# Side-chain substitutions in a nanobody against a Streptomyces DUF6296 protein

The target is a DUF6296 family protein from an unclassified Streptomyces, possibly a single domain of it.

Target sequence: MPRRYELVFPGGLEGGQDTVEVTVTGRTGPGGHPIYEDATGIVQAEISDRSEVRVLATGAGQDPAHGVTARPLAS

Starting nanobody: EVQLAESGGGLVEPGGSLRLSCAASGRTSSILLMGWGRQAPGKQRELVASIDNDGKGSYVDSVKGRFTISRDNAKNTVYLQMNSLKPEDTAVYYCNAFYINSRGELALSWGQGTQVTVSS

Here is the predicted structure of the unmutated complex.
């Protein structure tokens, strides 16, 4: 699994201005996949080995969001 | 869907303070998180602080203890109180919001940015 991903959110401008960089935490999410976080820890995502993304809210789980994709970054 | 308007940037001496404001409009009832990012010259934009609907703030380590994010629950407005400013805090500061758009997707919106310059 990549150490870093770029989360790509819908409705942004071309060129990825609507993206958030996340880094692996070593924790496992409720779906059994690694948890990734941004530098603040507020944006958390579980990312599968097929690059499927579930964005997690701070302090509570949320339903998987449609339209968010993950792009691996060179570590 | 969600539009964001920042204000409060300026020129300040090291050790000084500024308070940034960001007003949200549009689909404000669907906002899950609001926050601030910044982009220094030659660098990528980074998240700096975020606040959830319960008022819990989170921060990048480099600003903890110096910056405080807060919200006015009546106005869909968030504030960033920046104290003990350093030259390395110089950047364009952008407000952001994570919200559920009209298609049911988790979307991210950014404002136009407000310049903060910390120089001796």
């Amino acid at each position: 699994m990549p150490r870093r991903y770029e989360l790509v959110f819908p409705g942004g401008l071309e060129g990825g201005q609507d993206t958030v960089e996340v880094t692996v935490t070593g924790r496992t999410g409720p779906g059994g996949h690694p948890i990734y976080e941004d530098a603040t820890g507020i944006v958390q995502a579980e990312i599968s080995d097929r690059s499927e993304v579930r964005v997690l809210a701070t302090g509570a789980g949320q339903d998987p969001a449609h339209g968010v994709t993950a792009r691996p970054l060179a570590s | 869907e969600v539009q964001l308007a920042e204000s409060g940037g300026g020129l300040v001496e090291p050790g000084g303070s500024l308070r940034l404001s960001c007003a949200a409009s549009g689909r404000t009832s669907s906002i899950l998180l609001m926050g601030w990012g910044r982009q220094a010259p030659g660098k990528q934009r980074e998240l700096v602080a975020s606040i959830d609907n319960d008022g819990k703030g989170s921060y990048v380590d480099s600003v903890k203890g110096r910056f405080t994010i807060s919200r006015d629950n009546a106005k869909n407005t968030v504030y960033l109180q920046m104290n003990s400013l350093k030259p390395e805090d110089t950047a364009v500061y952008y407000c952001n919001a994570f919200y559920i758009n009209s298609r049911g997707e988790l979307a991210l919106s950014w404002g136009q940015g407000t310049q903060v310059t910390v120089s001796s």

The site combines strand residues Val20 and Val55 with loop residues including Phe9, Pro10, Ile42, Val43 and His66. Numbering is sequential along each chain, not by antibody convention. All structures and binding effects are model predictions, and experiments might disagree.

Each mutant is made from and compared with the reference, the best design so far. Substituted residues always belong to the nanobody.

## Ser50→Thr and Glu105→Tyr

Ser50 in CDR2 touches target Ile42, and Glu105 in CDR3 meets target Pro10 and His66. Predicted affinity falls sharply, and the reference stands. The mutant cannot be placed reliably, so neither the added branch nor the ring can be singled out.

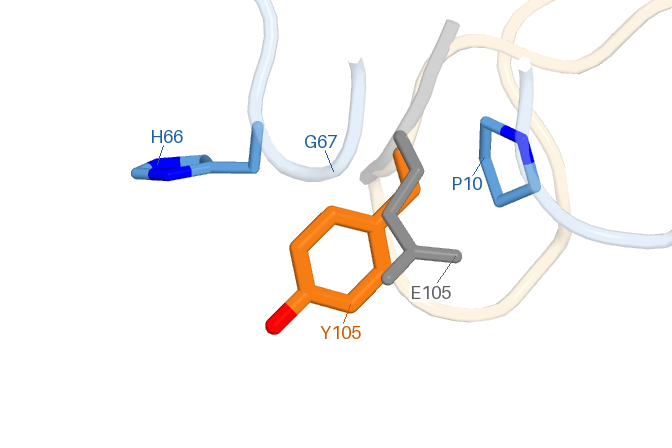
Glu105→Tyr, overlaid on the reference pose near target Pro10, His66 and Gly67, with the old side chain gray, the new orange and target residues blue. These views use one predicted model apiece and draw its polar contacts as dashes; the text goes by what most predictions agree on, which may be fewer bonds.

## Leu33→Ile, Glu105→Ile and Leu108→Val

Leu33 in CDR1 contacts target Ile42, Glu105 target Pro10 and His66, and Leu108 target Phe9 and Asp18. The modelled interface deteriorates badly, leaving no dependable binding geometry. Valine may be too short for Phe9, although losing the glutamate could also matter.

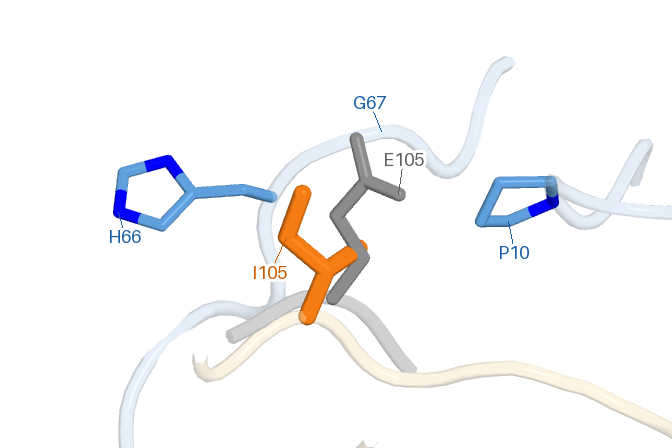
Glu105→Ile, overlaid on the reference pose near target Pro10, His66 and Gly67.

## Tyr59→Trp, Phe98→Tyr and Ala107→Gly

Tyr59 grazes target Thr40 and Ala107 target Pro10, while Phe98 lies against target Phe9, Val20 and Val43. The score is essentially unchanged, so the reference stays. Tyr98 keeps Phe9 and Val43 but loses Val20, and Trp59 makes no lasting contact. Gains elsewhere, including a hydrogen bond from nanobody Arg45 to the target Thr19 backbone, may offset the losses.

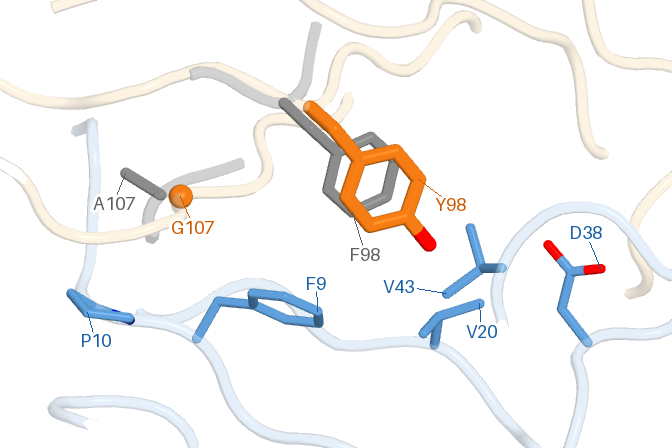
Phe98→Tyr and Ala107→Gly with target Phe9, Pro10, Val20, Asp38 and Val43.

## Glu105→His and Leu106→Ala

Glu105 borders target Pro10 and His66, and Leu106 rests on target Phe9 and Val55. This mutant is far inferior by the score, and its placement is uncertain. Alanine plausibly leaves a hydrophobic gap, but the histidine's share is unknown.

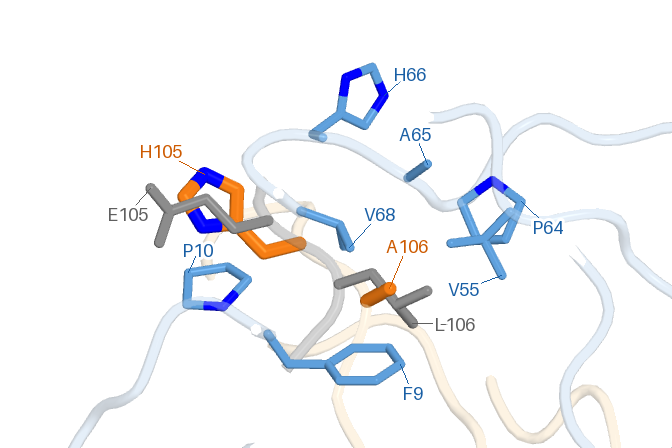
Leu106→Ala and Glu105→His with target Phe9, Pro10, Val55 and His66.

## Leu32→Phe and Ser50→Asn

Leu32 has no persistent partner, whereas Ser50 touches target Ile42. Predicted affinity holds level, and neither substitution is kept. Phe32 also finds no stable contact and Asn50 retains Ile42, so little changes apart from nanobody Leu106 reaching target Val68.

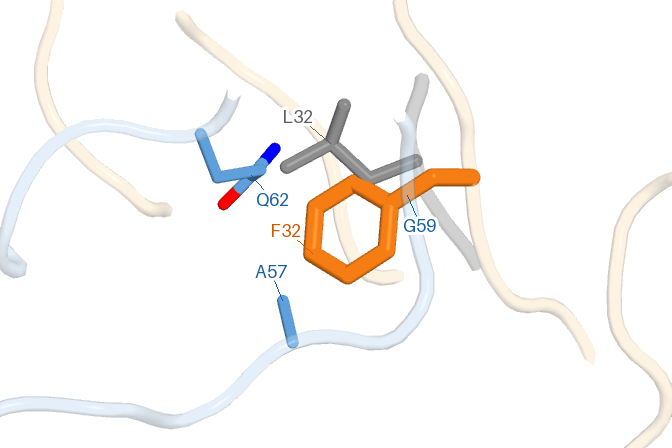
Leu32→Phe near target Ala57, Gly59 and Gln62.

## Leu33→Ile and Ala107→Leu

Leu33 leans on target Ile42, and Ala107 brushes target Pro10. The modelled interface is about as good as before, and the reference remains. Leu107 sits more firmly on Pro10, while Ile33 only skims Ile42 and Val43, so the effects may cancel.

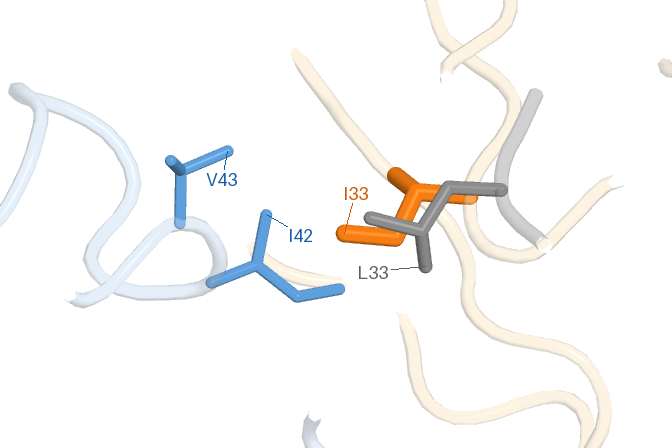
Leu33→Ile beside target Ile42 and Val43.

## Leu32→Phe and Phe98→Gly

Leu32 lacks a stable contact, while Phe98 spans target Phe9, Val20 and Val43. Predicted affinity falls steeply, with no trustworthy pose. Since Phe32 was tolerated earlier, the likelier cause is glycine, which strips the ring from this hydrophobic patch and makes the backbone more flexible.

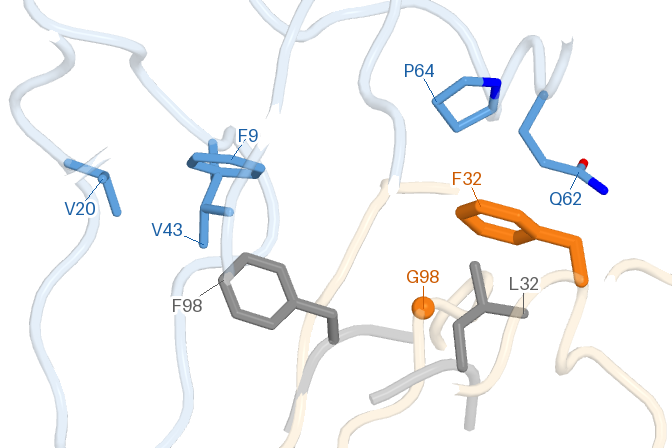
Phe98→Gly and Leu32→Phe with target Phe9, Val20, Val43, Gln62 and Pro64.

## Ser50→Leu, Ser58→Ala and Gly104→Phe

Both serines touch target Ile42, and Gly104 lightly meets target His66. The modelled interface improves, and this mutant becomes the reference. Leu50 and Ala58 both contact Ile42, with Ala58 adding target Thr40, while Phe104 remains marginal at His66. Replacing hydroxyls with nonpolar groups around an isoleucine is a plausible benefit, though no substitution is isolated.

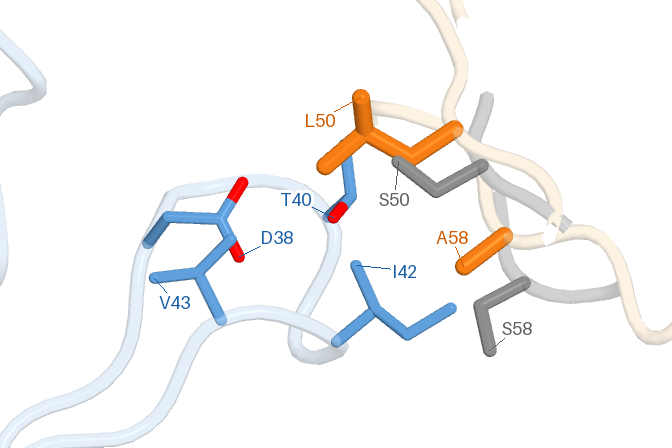
Ser50→Leu and Ser58→Ala with target Asp38, Thr40, Ile42 and Val43.

## Leu33→Ile and Phe104→Leu

Leu33 contacts target Ile42, and Phe104 just reaches target His66. Predicted affinity rises, and both substitutions are carried forward. Ile33 keeps Ile42, and the Leu104 backbone hydrogen-bonds to His66. Nanobody Leu50 also gains target Thr40, while Leu47 loses target Val20. The smaller residue at 104 may let the loop settle closer.

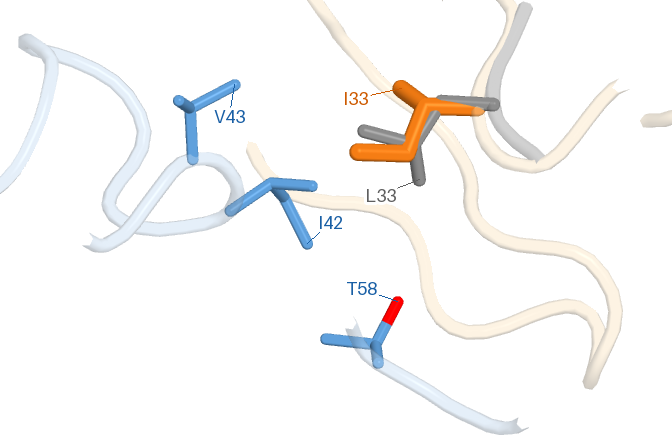
Leu33→Ile with target Ile42, Val43 and Thr58.

## Ile100→Phe and Leu104→Asn

Ile100 grazes target Pro64, and Leu104 holds the backbone bond to target His66. The score hardly moves, leaving the reference in place. Asn104 loses that bond, but Phe100 reaches target Gln62 and nanobody Leu106 gains target Ala65, perhaps compensating.

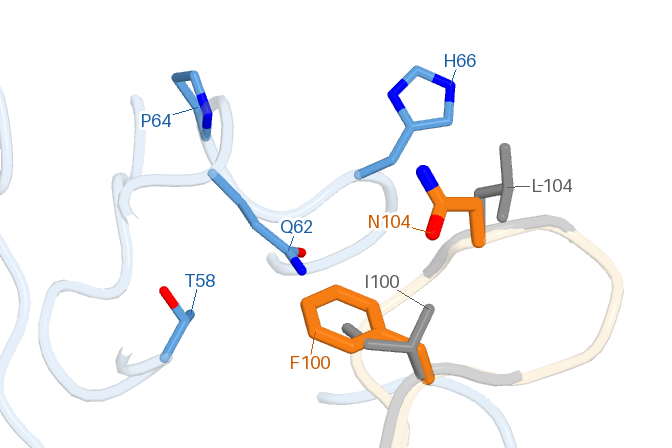
Leu104→Asn and Ile100→Phe with target Thr58, Gln62, Pro64 and His66.

## Phe98→Asn and Leu108→Val

Phe98 covers target Phe9, Val20 and Val43, and Leu108 adjoins target Phe9 and Asp18. The modelled interface deteriorates severely, and no reliable arrangement emerges. Both substitutions withdraw hydrophobic surface from Phe9, and either could be responsible.

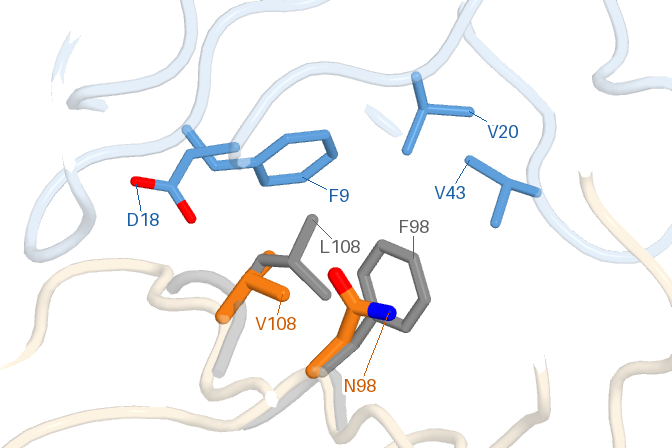
Leu108→Val and Phe98→Asn, overlaid on the reference pose near target Phe9, Asp18, Val20 and Val43.

## Ile33→Val, Asp52→Arg and Phe98→Met

Ile33 touches target Ile42, Asp52 has no regular partner, and Phe98 occupies the target's Phe9 patch. Predicted affinity stays about the same, and the reference is retained. Val33 and Arg52 both meet Ile42, and Val33 adds target Thr58. Met98 keeps Phe9 and Val43 without Val20, suggesting that nonpolar bulk matters more here than aromaticity.

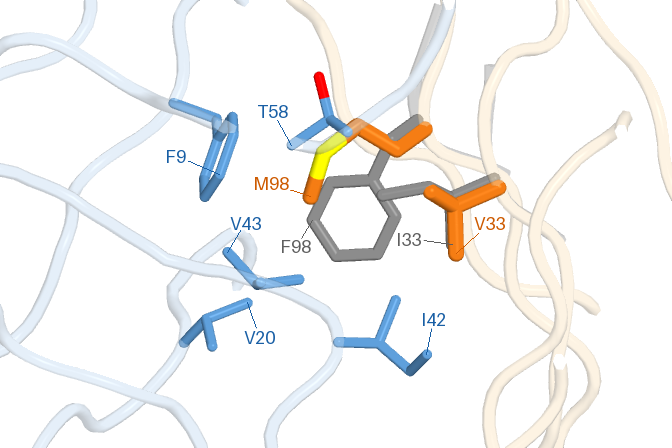
Phe98→Met and Ile33→Val with target Phe9, Val20, Ile42, Val43 and Thr58.

## Leu32→Asp, Leu50→Tyr and Ala58→Trp

Leu32 now brushes target Ala60, while Leu50 and Ala58 share target Thr40 and Ile42. By the score the mutant is much inferior, and its position on the target is unresolved. Two large rings may crowd the Ile42 loop, though the new charge at 32 could contribute.

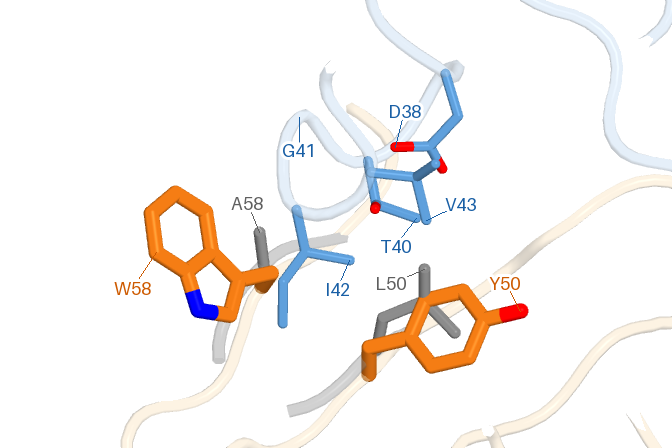
Leu50→Tyr and Ala58→Trp with target Asp38, Thr40, Gly41, Ile42 and Val43.

## Leu50→Thr and Leu104→Gly

Leu50 lies against target Thr40 and Ile42, and the Leu104 backbone bonds to target His66. A large fall in predicted affinity follows. Thr50 keeps both partners and even hydrogen-bonds to Thr40, but Gly104 loses steady contact. A looser CDR3, reduced nonpolar cover of Ile42, or both may outweigh the new bond.

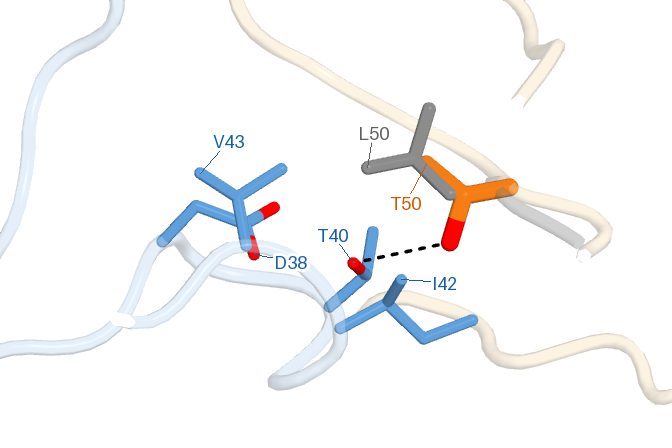
Leu50→Thr with target Asp38, Thr40, Ile42 and Val43.

## Leu50→Asn and Ala107→Phe

Leu50 contacts target Thr40 and Ile42, and Ala107 now rests on target Pro10. The modelled interface deteriorates markedly. Asn50 loses Thr40, and nanobody Ile33 shifts from Ile42 to target Thr58. Phe107 keeps Pro10, but nanobody Glu105 loses it. Asparagine matched serine earlier yet may be a poor replacement for leucine, and the ring may also disturb its neighbours.

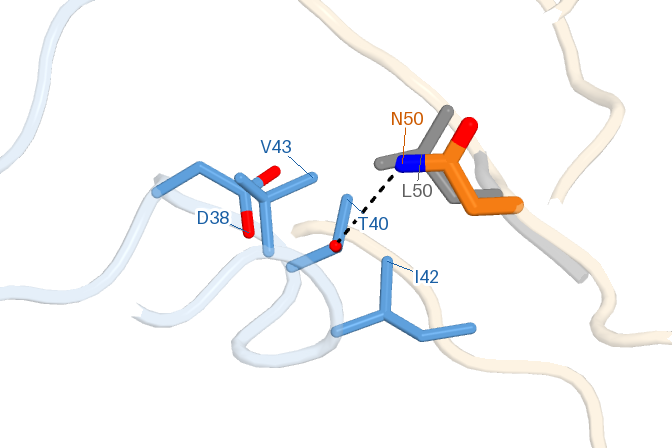
Leu50→Asn with target Asp38, Thr40, Ile42 and Val43.

## Leu32→Phe and Ala107→Ile

Leu32 skims target Ala60, and Ala107 touches target Pro10. This mutant is superior by the score and becomes the reference. Phe32 lies against target Val55 and Thr58, and Ile107 keeps Pro10. Nanobody Ile33 gains target Val43, and Ile100 gains Ala60. Phe32 found no partner in the starting background, so its fit probably depends on the other substitutions.

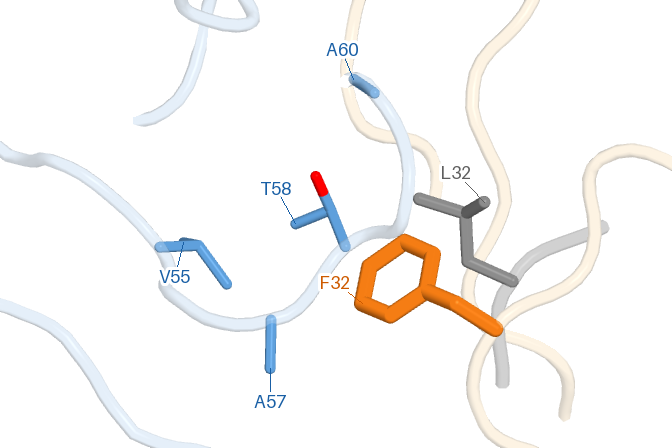
Leu32→Phe with target Val55, Ala57, Thr58 and Ala60.

## The resulting nanobody

This last mutant is the best overall, with a confidently modelled interface and predicted affinity far above the start. It carries Leu32→Phe, Leu33→Ile, Ser50→Leu, Ser58→Ala, Gly104→Leu and Ala107→Ile.

Final sequence: EVQLAESGGGLVEPGGSLRLSCAASGRTSSIFIMGWGRQAPGKQRELVALIDNDGKGAYVDSVKGRFTISRDNAKNTVYLQMNSLKPEDTAVYYCNAFYINSRLELILSWGQGTQVTVSS

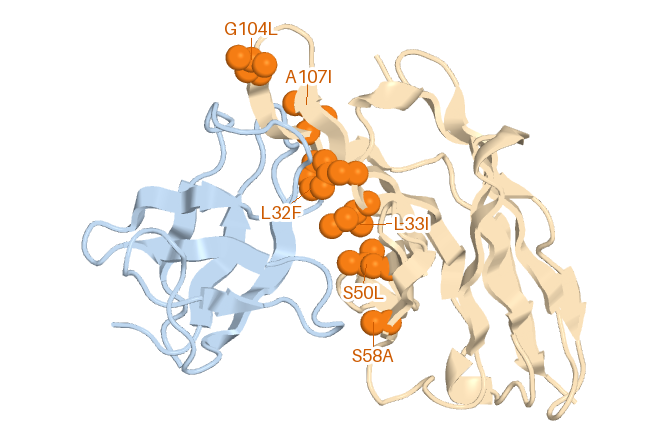
The final complex, with the target pale blue, the nanobody pale orange and side chains that differ from the start as orange spheres.

## What the predictions favor at this site

The predictions favor a largely hydrophobic binding face. Nanobody Phe98, Leu106 and Leu108 surround target Phe9, with Phe98 extending to Val20 and Val43, and Leu106 to Val55, Ala65 and Val68. Position 98 appears to need a large hydrophobic side chain, with tyrosine and methionine tolerated in combination.

Around target Ile42, the favored nanobody residues are aliphatic: isoleucine at 33, leucine at 50 and alanine at 58. Phenylalanine at 32 can cover target Val55 and Thr58, and isoleucine at 107 suits target Pro10. Modelled hydrogen bonds rely on backbones, joining nanobody Leu104 and Leu106 to target His66, and Trp110 to the main chain of target Gln17.

The predictions disfavor glycine or asparagine at nanobody position 98, shortening Leu106 or Leu108, exchanging Leu50 for a polar residue, paired large rings at 50 and 58, and returning 104 to glycine. Every mutant replacing Glu105 also scores poorly, although that residue is not among the final contacts. Because all these substitutions came with others, their individual effects remain inferences.